# Side-chain changes in a nanobody against DP2218

The target is the UPF0301 protein DP2218 from Desulfotalea psychrophila: MRNTIKSTNSLAGYFLVSTLQMPDSRFAGQVVYVCSHNSNGALGLVINKPDCNLSFAQVLREMGMEVSRAELPSVYIGGPVSLDAAFVLYRSHPYEGNHIDITDNISLSREKELLELVVGENSSRNYLFLVGYVGWESGQLELELRDNSWLVVPGDEQVIFDLPDGEKWKAAAAYYGIDITTFNENLGYA

The binder is a nanobody that starts as: EVQLVESGGGVVQPGGSLRLSCAASGFTLSGNEVYWYRQAAGIERELIASILGTLPPYYVDSVKGRFTISRDNSENTMYLQMNSLRAEDTGLYYCATNLLDGFGAYFVWGQGTLVTVSS

Here is the predicted structure of the unmutated complex.
């Protein structure tokens, strides 16, 4: 189910799945979830790049939070821009604080209070904690789509929250019948 | 007030060198992405180099090996060293950064500095 980009449509809630045509090797094998997209640009989060060197427990302690042992997820590198910026991408639930609902089922917040709530639920399958983001200036994402650097597919909460990180890239495309490892718009073979 | 100011553009002969500077104010460069774009007459603005966090610098193929992007965090300034310049390098050179505002991202642009490569 490939969505056609219309002149006024937002890609918020879609995956950008890097193709073999991706000229920037820093994005090879990555899946970006578009969190906002408008006439001023776009913001996305890479959902399959955990940082094995950064302790989430230590991040929480540096934020002044009590660390309940148990199951803490990895910290994800959401992109190269502003690694000091933190985000919680989570399965939607009621929250009175500052957030956006990207879709009916997937929400984003930058508030410590939301982070406390999702950590307190003691289930790592309901959120990702990310630092850094991918940013596009006005019109830039649209140009990259024309260059076939990205396959655009609807976002899927199972891909974001349930799949192992190493499986996300192939699975995002495979849900729509595409083998991303051999994808070539011109010829379609390796 | 967030601002980027380029300098160092000018007229140079083919094969020559120039060093562009981009001074940042209103934010700390060390925590942010830095980009150089180029715009030739009648052509869309093109990303030519960037520094993203701790990743190796990116260069578009047409400048790789000739241009070097760098950052001096103590001076809050980024640079583009341009060597072996060609006529095709003529254009306006912009520095840029991406900043976060709430749940959106936006670019801050410098005013541009003109580089003319001519005999």
């Amino acid at each position: 189910m490939r969505n056609t980009i219309k002149s006024t449509n937002s890609l918020a809630g879609y995956f950008l799945v890097s193709t073999l045509q991706m000229p920037d090797s820093r994005f090879a094998g990555q899946v970006v979830y578009v969190c906002s997209h408008n006439s001023n640009g776009a913001l996305g989060l890479v959902i399959n790049k955990p940082d094995c060197n950064l302790s989430f427990a230590q991040v929480l302690r540096e934020m002044g939070m009590e660390v309940s042992r148990a199951e803490l997820p990895s910290v994800y590198i959401g992109g190269p821009v502003s690694l000091d910026a933190a985000f919680v991408l989570y399965r939607s639930h009621p929250y009175e604080g500052n957030h956006i609902d990207i879709t009916d089922n997937i929400s984003l917040s930058r508030e410590k209070e939301l982070l406390e709530l999702v950590v307190g639920e003691n289930s790592s399958r309901n959120y990702l904690f990310l630092v850094g983001y991918v940013g596009w200036e006005s019109g830039q994402l649209e140009l990259e789509l024309r260059d076939n650097s990205w396959l655009v597919v609807p976002g899927d909460e199972q891909v974001i929250f349930d799949l192992p990180d190493g499986e996300k890239w192939k699975a995002a495309a495979a849900y729509y019948g595409i083998d991303i490892t051999t994808f070539n718009e011109n010829l379609g073979y390796a | 007030e967030v601002q980027l100011v380029e300098s160092g553009g000018g007229v140079v002969q083919p094969g020559g060198s120039l060093r562009l500077s981009c001074a940042a104010s209103g934010f700390t460069l060390s925590g942010n992405e830095v980009y150089w774009y180029r715009q030739a007459a009648g052509i869309e603005r093109e990303l030519i180099a960037s520094i993203l966090g701790t990743l190796p610098p990116y260069y578009v193929d047409s400048v790789k090996g000739r241009f070097t992007i760098s950052r001096d965090n103590s001076e809050n300034t980024m640079y583009l060293q341009m060597n072996s310049l060609r006529a095709e390098d003529t254009g306006l050179y912009y520095c840029a950064t991406n900043l976060l505002d709430g749940f959106g991202a936006y670019f801050v642009w410098g005013q541009g500095t003109l580089v003319t490569v001519s005999s």

Residues are numbered sequentially along each chain, without an antibody numbering scheme. Every structure and binding effect here is predicted by computer, and none is measured in a laboratory.

In the starting model, the binder's CDR3 loop makes the broadest contact. Its Phe103 nestles among target Asn98, His99, Ile100, Leu108, Ser109 and Arg110, while its Asn98, Leu100 and Ala105 gather around target Tyr133. CDR1 meets target Val81, and CDR2 lies against target Arg26 and Pro80.

Each mutant is compared with its parent, the best design so far. Residues belong to the binder unless marked as the target's.

## Leu52→Ile, Gly104→Asp and Phe107→Tyr

What happens when two conservative changes accompany a new acid in CDR3?

Result: With Leu52→Ile, Gly104→Asp and Phe107→Tyr, predicted binding is essentially unchanged, and the parent stays. In the parent, Leu52 rests on target Arg26 and Pro80, Gly104 grazes target Ser36 and Leu43, and Phe107 lies against target Trp136 and Glu137. The mutant cannot be placed reliably, so its contacts are unknown.

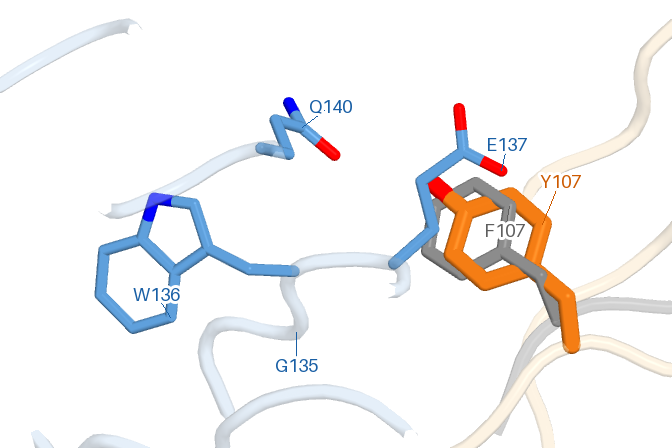
Phe107→Tyr near target Trp136 and Glu137, with the old side chain gray, the new one orange and target residues blue. In every panel, a dashed line is a polar contact in that particular model; the description keeps to bonds found in a majority of the models.

## Asn32→Tyr, Glu33→Ala and Leu55→Ala

How does adding a ring while trimming two side chains affect the interface?

Result: The mutant with Asn32→Tyr, Glu33→Ala and Leu55→Ala scores about level with the parent and is set aside. Tyr32 packs against target Ser82, which asparagine only brushes, but Ala33 gives up most of the contact with target Val81. Ala55 still reaches target Arg26. Gains and losses may cancel.

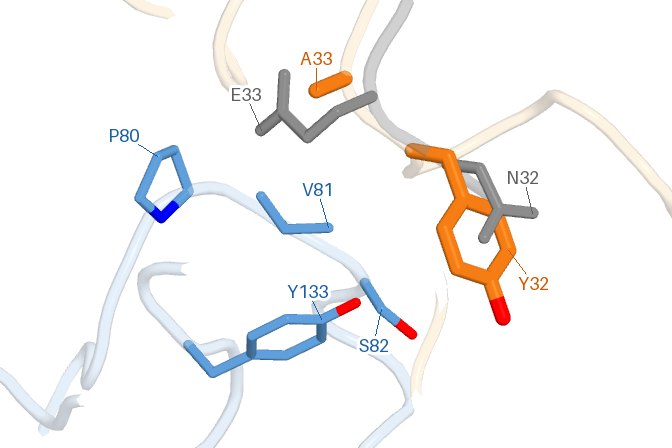
Asn32→Tyr and Glu33→Ala beside target Pro80, Val81 and Ser82.

## Ala105→Pro

What does a proline do at this point in CDR3?

Result: Predicted affinity decreases with Ala105→Pro, so alanine stays. Its methyl group fits against target Leu43 and Tyr133, whereas the mutant has no dependable placement. Proline restricts the backbone and removes its amide hydrogen, which may distort the loop.

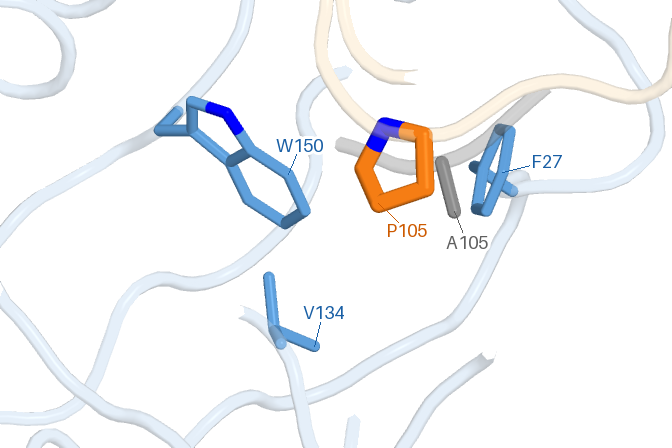
Ala105→Pro, with the parent laid onto the new pose, near target Phe27, Val134 and Trp150.

## Glu33→Ala, Leu55→Ala and Tyr106→Phe

Suppose two side chains shrink and a third loses its hydroxyl: what follows?

Result: Glu33→Ala, Leu55→Ala and Tyr106→Phe leave predicted binding about the same and are not kept. The parent's Glu33 touches target Val81 and its Leu55 touches target Arg26, while Tyr106 has no consistent partner. The new contacts are uncertain, but none of the original residues appears indispensable.

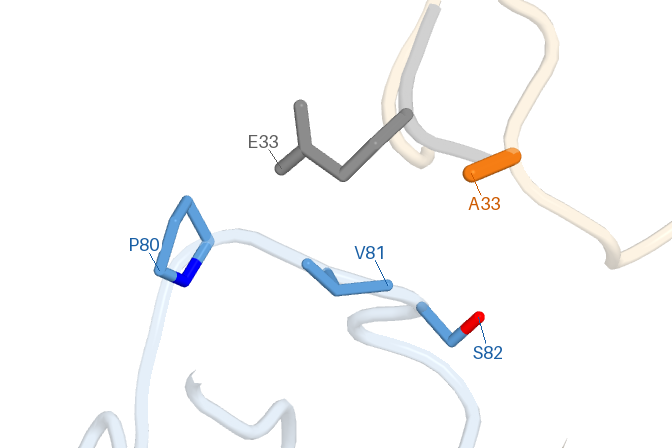
Glu33→Ala beside target Pro80, Val81 and Ser82.

## Thr54→Gly

How does extra backbone freedom in CDR2 play out?

Result: After Thr54→Gly, predicted affinity holds steady, and the parent remains. Neither residue engages the target consistently. Nearby, Gly53 and Glu33 gain hydrogen bonds to the backbone of target Pro80 and Ser82, respectively, while binder Asn98 loses its packing against target Val81. Added hydrogen bonds need not yield a net benefit.

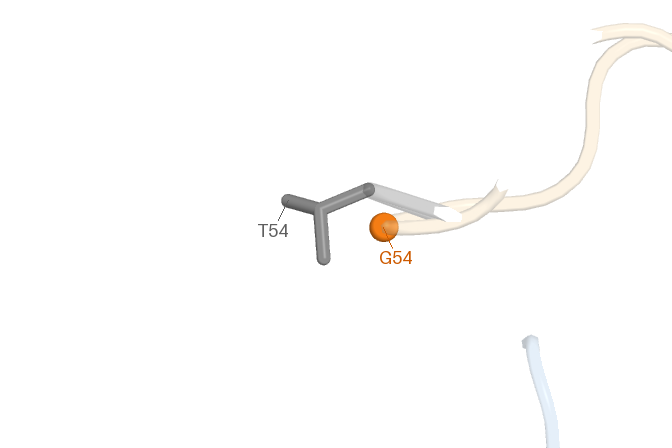
Thr54→Gly, with no target residue close enough to draw.

## Leu52→Asp, Pro56→Trp and Ala105→Asn

What if two nonpolar contacts turn polar and CDR2 gains a tryptophan?

Result: Predicted binding is reduced by Leu52→Asp, Pro56→Trp and Ala105→Asn, which are dropped. The parent packs Leu52 against target Arg26 and Pro80, and Ala105 against target Leu43 and Tyr133; Pro56 makes no lasting contact. Burying polar groups may be costly, but without a trustworthy model of the mutant the cause stays open.

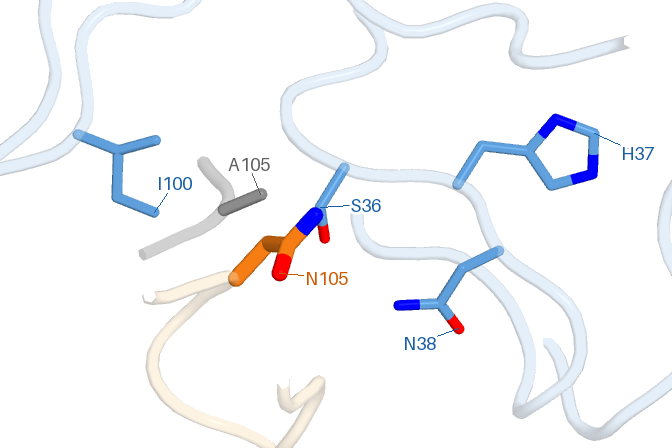
Ala105→Asn, with the parent overlaid on the new pose, near target Ser36, His37 and Asn38.

## Gly104→Asp

What does the aspartate at position 104 do on its own?

Result: Predicted affinity increases with Gly104→Asp, and this mutant becomes the parent. Glycine only skims target Ser36 and Leu43, whereas aspartate forms hydrogen bonds with target Ser36 and Asn38. A carboxylate is a good acceptor for such polar neighbors, which plausibly explains the gain. Its companions in the first mutant may have masked this benefit.

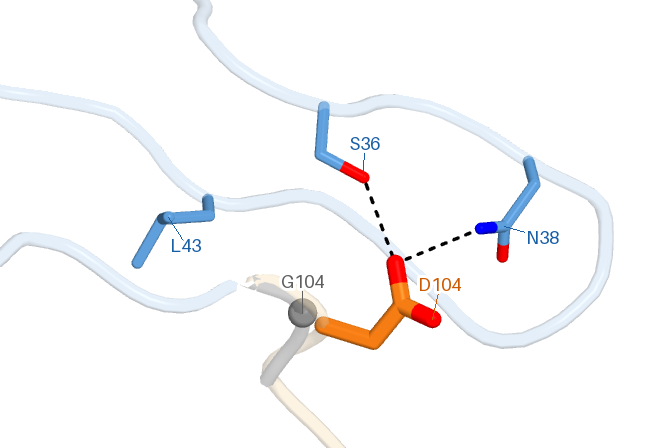
Gly104→Asp with target Ser36, Asn38 and Leu43.

## Glu33→Tyr, Leu100→Val and Phe107→Ile

What comes of enlarging a CDR1 side chain while shrinking two in CDR3?

Result: With Glu33→Tyr, Leu100→Val and Phe107→Ile, the mutant scores far below the parent and is discarded. The parent's Glu33 contacts target Val81 and Ser82, its Leu100 reaches target Phe87, Arg110 and Tyr133, and its Phe107 covers target Trp136 and Glu137. Smaller residues might leave gaps, or tyrosine might crowd its neighbors; the mutant's placement is too uncertain to tell.

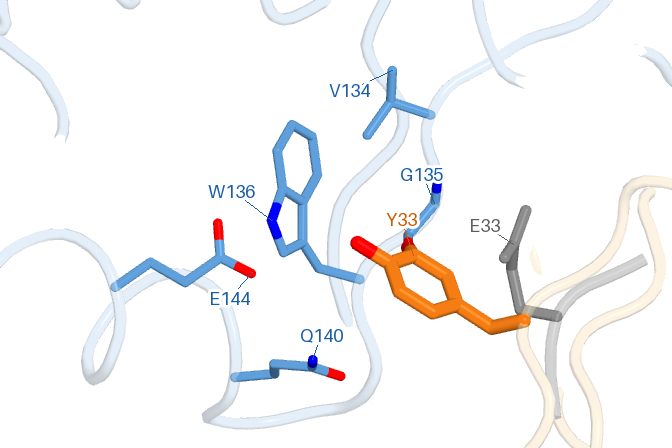
Glu33→Tyr, with the parent superposed on the new pose, near target Val134, Trp136 and Gln140.

## Leu52→Gln

How does position 52 respond to a polar but uncharged side chain?

Result: Leu52→Gln leaves predicted binding roughly unchanged, so leucine is retained. Leucine packs against target Pro80; glutamine instead hydrogen-bonds to the backbone of target Pro80 and Leu83 and leans on the latter. Elsewhere, Glu44 approaches the like-charged target Asp147. The new polar contacts may simply offset what is lost.

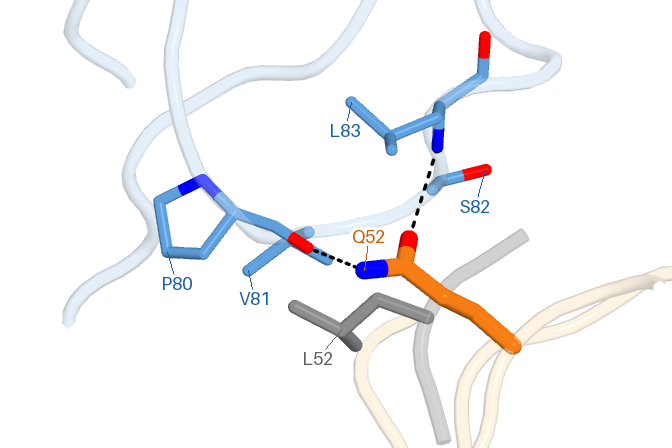
Leu52→Gln, with the parent laid onto the new pose, beside target Pro80 through Leu83.

## Gly53→Asn, Leu55→Ala and Asp104→Ser

What happens when serine replaces the CDR3 acid at 104 alongside two CDR2 changes?

Result: Predicted affinity decreases with Gly53→Asn, Leu55→Ala and Asp104→Ser, and the parent stands. None of the new residues holds a steady contact, so position 55 lets go of target Arg26 and position 104 loses its bonds to target Ser36 and Asn38. A new salt bridge from Glu33 to target Arg26 apparently fails to compensate. Losing aspartate is a likely contributor, though it is not isolated here.

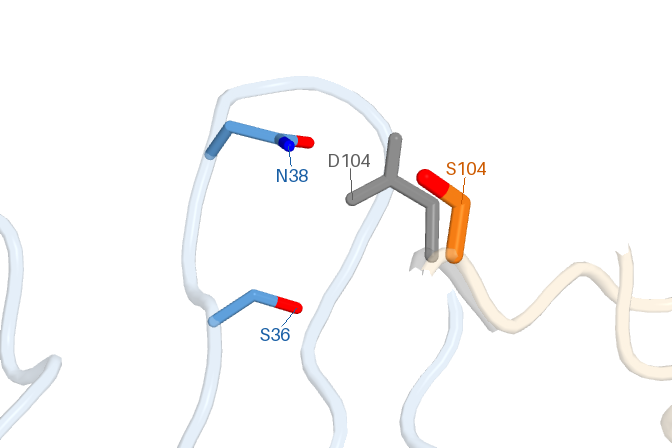
Asp104→Ser beside target Ser36 and Asn38.

## Asn32→His, Phe103→Gln and Ala105→Leu

What if CDR3 trades a ring for an amide and gains a leucine, while CDR1 takes a histidine?

Result: Predicted binding is sharply reduced by Asn32→His, Phe103→Gln and Ala105→Leu, and none is kept. Asn32 hardly meets target Ser82, but Phe103 fills the patch around target Ile100 and Leu108, and Ala105 sits against target Leu43 and Tyr133. No reliable pose emerges; lost aromatic packing and crowding at 105 are both plausible.

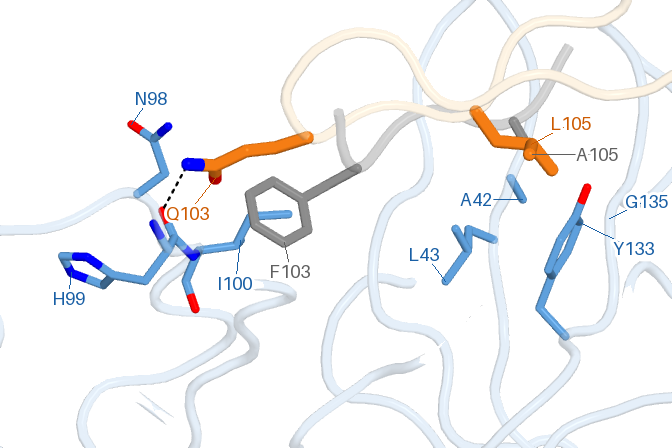
Phe103→Gln and Ala105→Leu among target Leu43, His99, Ile100 and Tyr133.

## Asn32→Tyr, Glu33→Ala and Asn98→Leu

How do two familiar CDR1 changes behave with a leucine at binder position 98?

Result: Predicted binding is improved by Asn32→Tyr, Glu33→Ala and Asn98→Leu, and all three pass into the new parent. Tyr32 settles against target Ser82, while Ala33 keeps the contact with target Val81 but loses glutamate's hydrogen bond. Asp104 also loses its bond to target Ser36.

Where asparagine touches target Val81 and hydrogen-bonds to target Tyr133, Leu98 packs against both and against target Gly135, with a backbone hydrogen bond to the tyrosine. A nonpolar side chain probably suits this surface. The earlier neutral mutant with the same CDR1 changes points toward leucine, but no comparison isolates it.

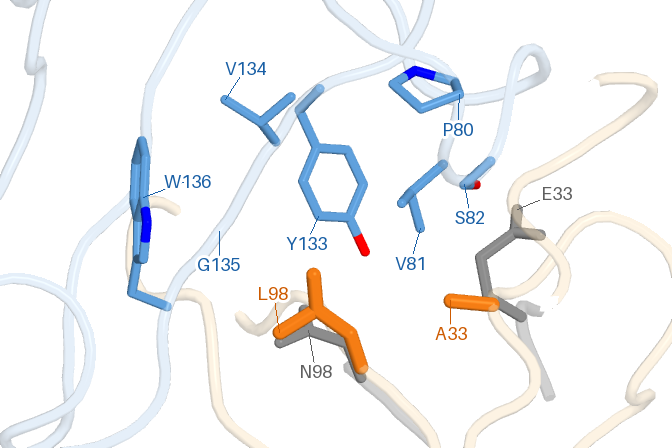
Asn98→Leu and Glu33→Ala with target Val81, Ser82, Tyr133 and Gly135.

## Gly53→Trp, Pro56→Trp and Ala105→Val

What does added bulk do across CDR2 and CDR3?

Result: Predicted affinity decreases steeply with Gly53→Trp, Pro56→Trp and Ala105→Val, so the parent stays. Gly53 and Pro56 lightly brush target Pro80 and Arg26, respectively, and Ala105 rests on target Leu43. There may be too little room for the replacements, though the mutant cannot be positioned well enough to show a clash.

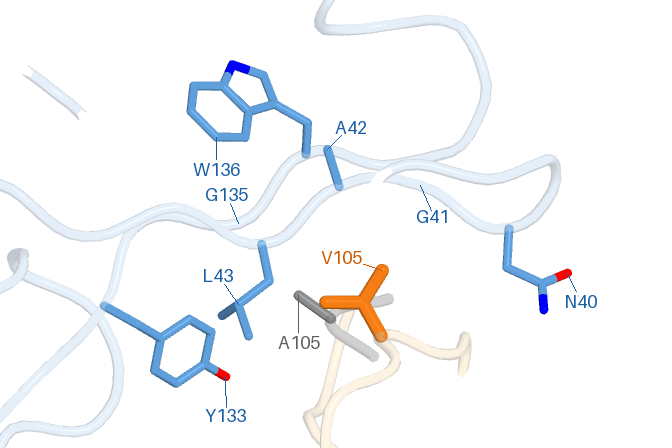
Ala105→Val near target Leu43, Tyr133 and Trp136.

## Leu52→Phe, Leu98→Asn and Leu100→Pro

What follows when three interface leucines each take on a different chemistry?

Result: The mutant carrying Leu52→Phe, Leu98→Asn and Leu100→Pro scores far below the parent and is dropped. In the parent, Leu52 meets target Arg26, Phe27 and Pro80, while Leu98 and Leu100 both press on target Tyr133. Disturbing these patches together may account for the loss, but the new contacts are unresolved.

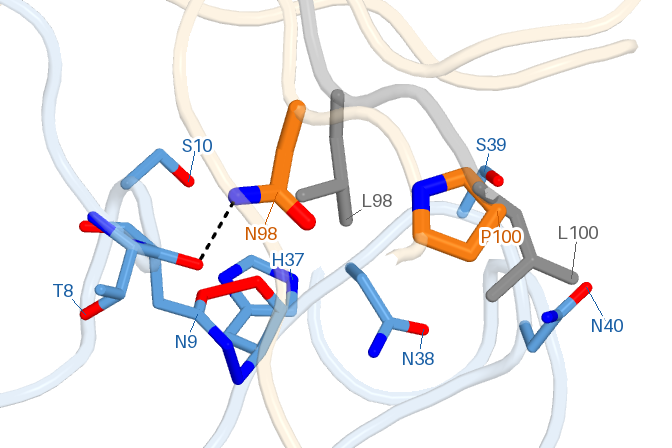
Leu98→Asn and Leu100→Pro, with the parent overlaid on the new pose, near target Asn9, His37 and Asn38.

## Leu52→Ile

How does a leucine isomer fare alone at position 52?

Result: With Leu52→Ile, predicted binding is greatly reduced, and leucine stays. Its packing against target Arg26, Phe27 and Pro80 gives way to an uncertain pose. Isoleucine branches nearer the backbone than leucine or the tolerated glutamine, so shape may matter more than hydrophobicity. The neutral first mutant also contains this change, perhaps offset there by Asp104.

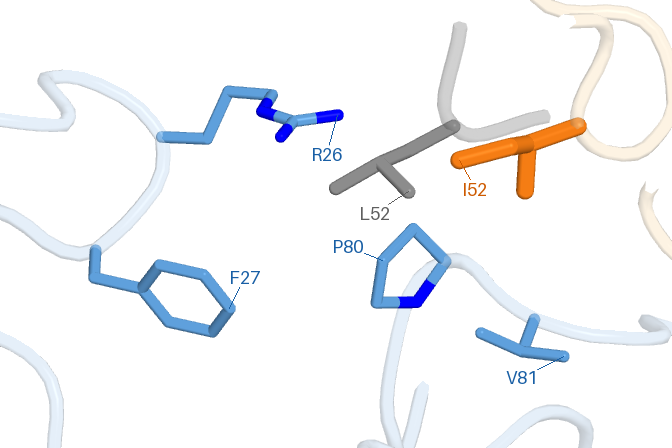
Leu52→Ile with target Arg26, Phe27 and Pro80.

## Tyr32→Asp

What happens when a small acid replaces the ring at position 32?

Result: Tyr32→Asp scores above the parent and is carried forward. Tyrosine packs against target Ser82, which aspartate scarcely reaches, so local contacts do not explain the gain. Elsewhere, framework Glu44 forms a salt bridge with target Arg146, possibly reflecting a shift in how the nanobody sits.

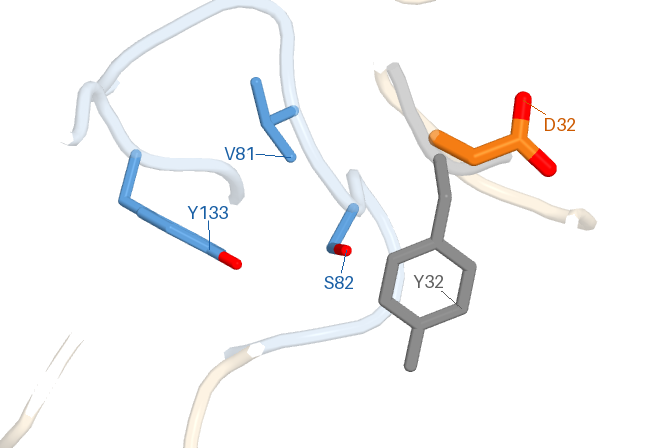
Tyr32→Asp near target Val81, Ser82 and Tyr133.

## Phe103→Lys

How does a flexible, positive side chain behave at position 103?

Result: Predicted affinity decreases greatly with Phe103→Lys, and the parent is retained. Phenylalanine packs against target Asn98 through Ile100 and target Leu108 through Arg110, and makes a backbone hydrogen bond with target Ser36. The mutant has no convincing placement. Lysine probably cannot reproduce the ring's packing and may be repelled by target Arg110.

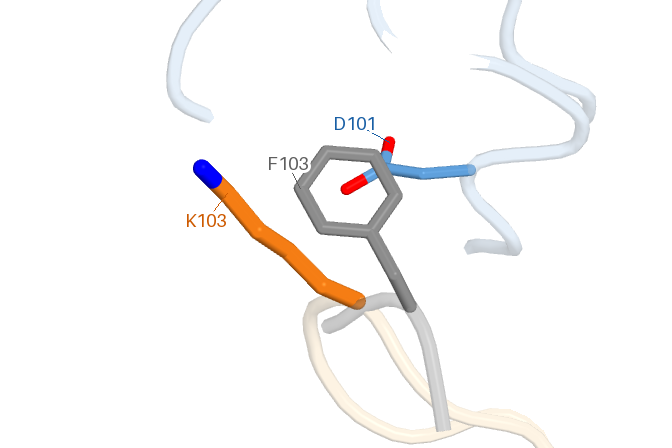
Phe103→Lys, with the parent superposed on the new pose, near target Asp101.

## What this target wants from a binder

The best design overall is: EVQLVESGGGVVQPGGSLRLSCAASGFTLSGDAVYWYRQAAGIERELIASILGTLPPYYVDSVKGRFTISRDNSENTMYLQMNSLRAEDTGLYYCATLLLDGFDAYFVWGQGTLVTVSS

It carries Asn32→Asp, Glu33→Ala, Asn98→Leu and Gly104→Asp. Its predicted binding is much improved over the start, and the modelled interface is moderately confident.

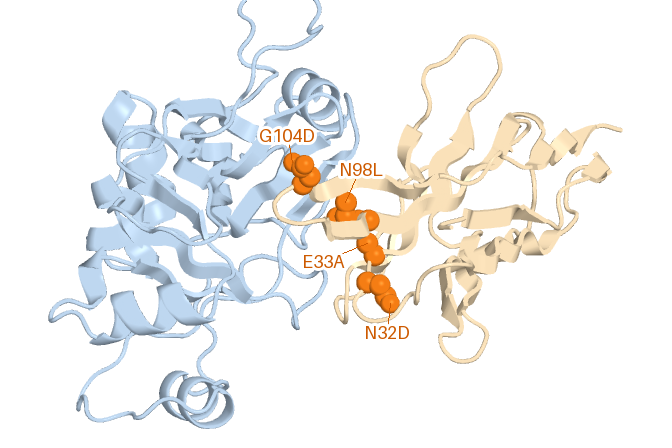
The whole final complex, with the target pale blue, the binder pale orange and side chains that differ from the start as orange spheres.

The predictions favor an interface built on nonpolar CDR3 packing: an aromatic Phe103 against target Ile100 and Leu108, Leu98 and Leu100 around target Tyr133, a small Ala105 on target Leu43, and Phe107 against target Trp136. Beside these, they favor Asp104 as a hydrogen-bond partner for target Asn38.

In CDR2, they favor leucine at 52 against target Arg26, Phe27 and Pro80, with glutamine tolerated in an earlier parent. In CDR1, alanine suffices at 33, and aspartate outscores tyrosine at 32 for reasons that remain unclear.

Single changes argue against lysine at 103, isoleucine at 52 and proline at 105. Larger residues at 105, replacements for Leu100 and tryptophans in CDR2 also accompany reduced predicted binding, but only in combination, so those warnings are less certain.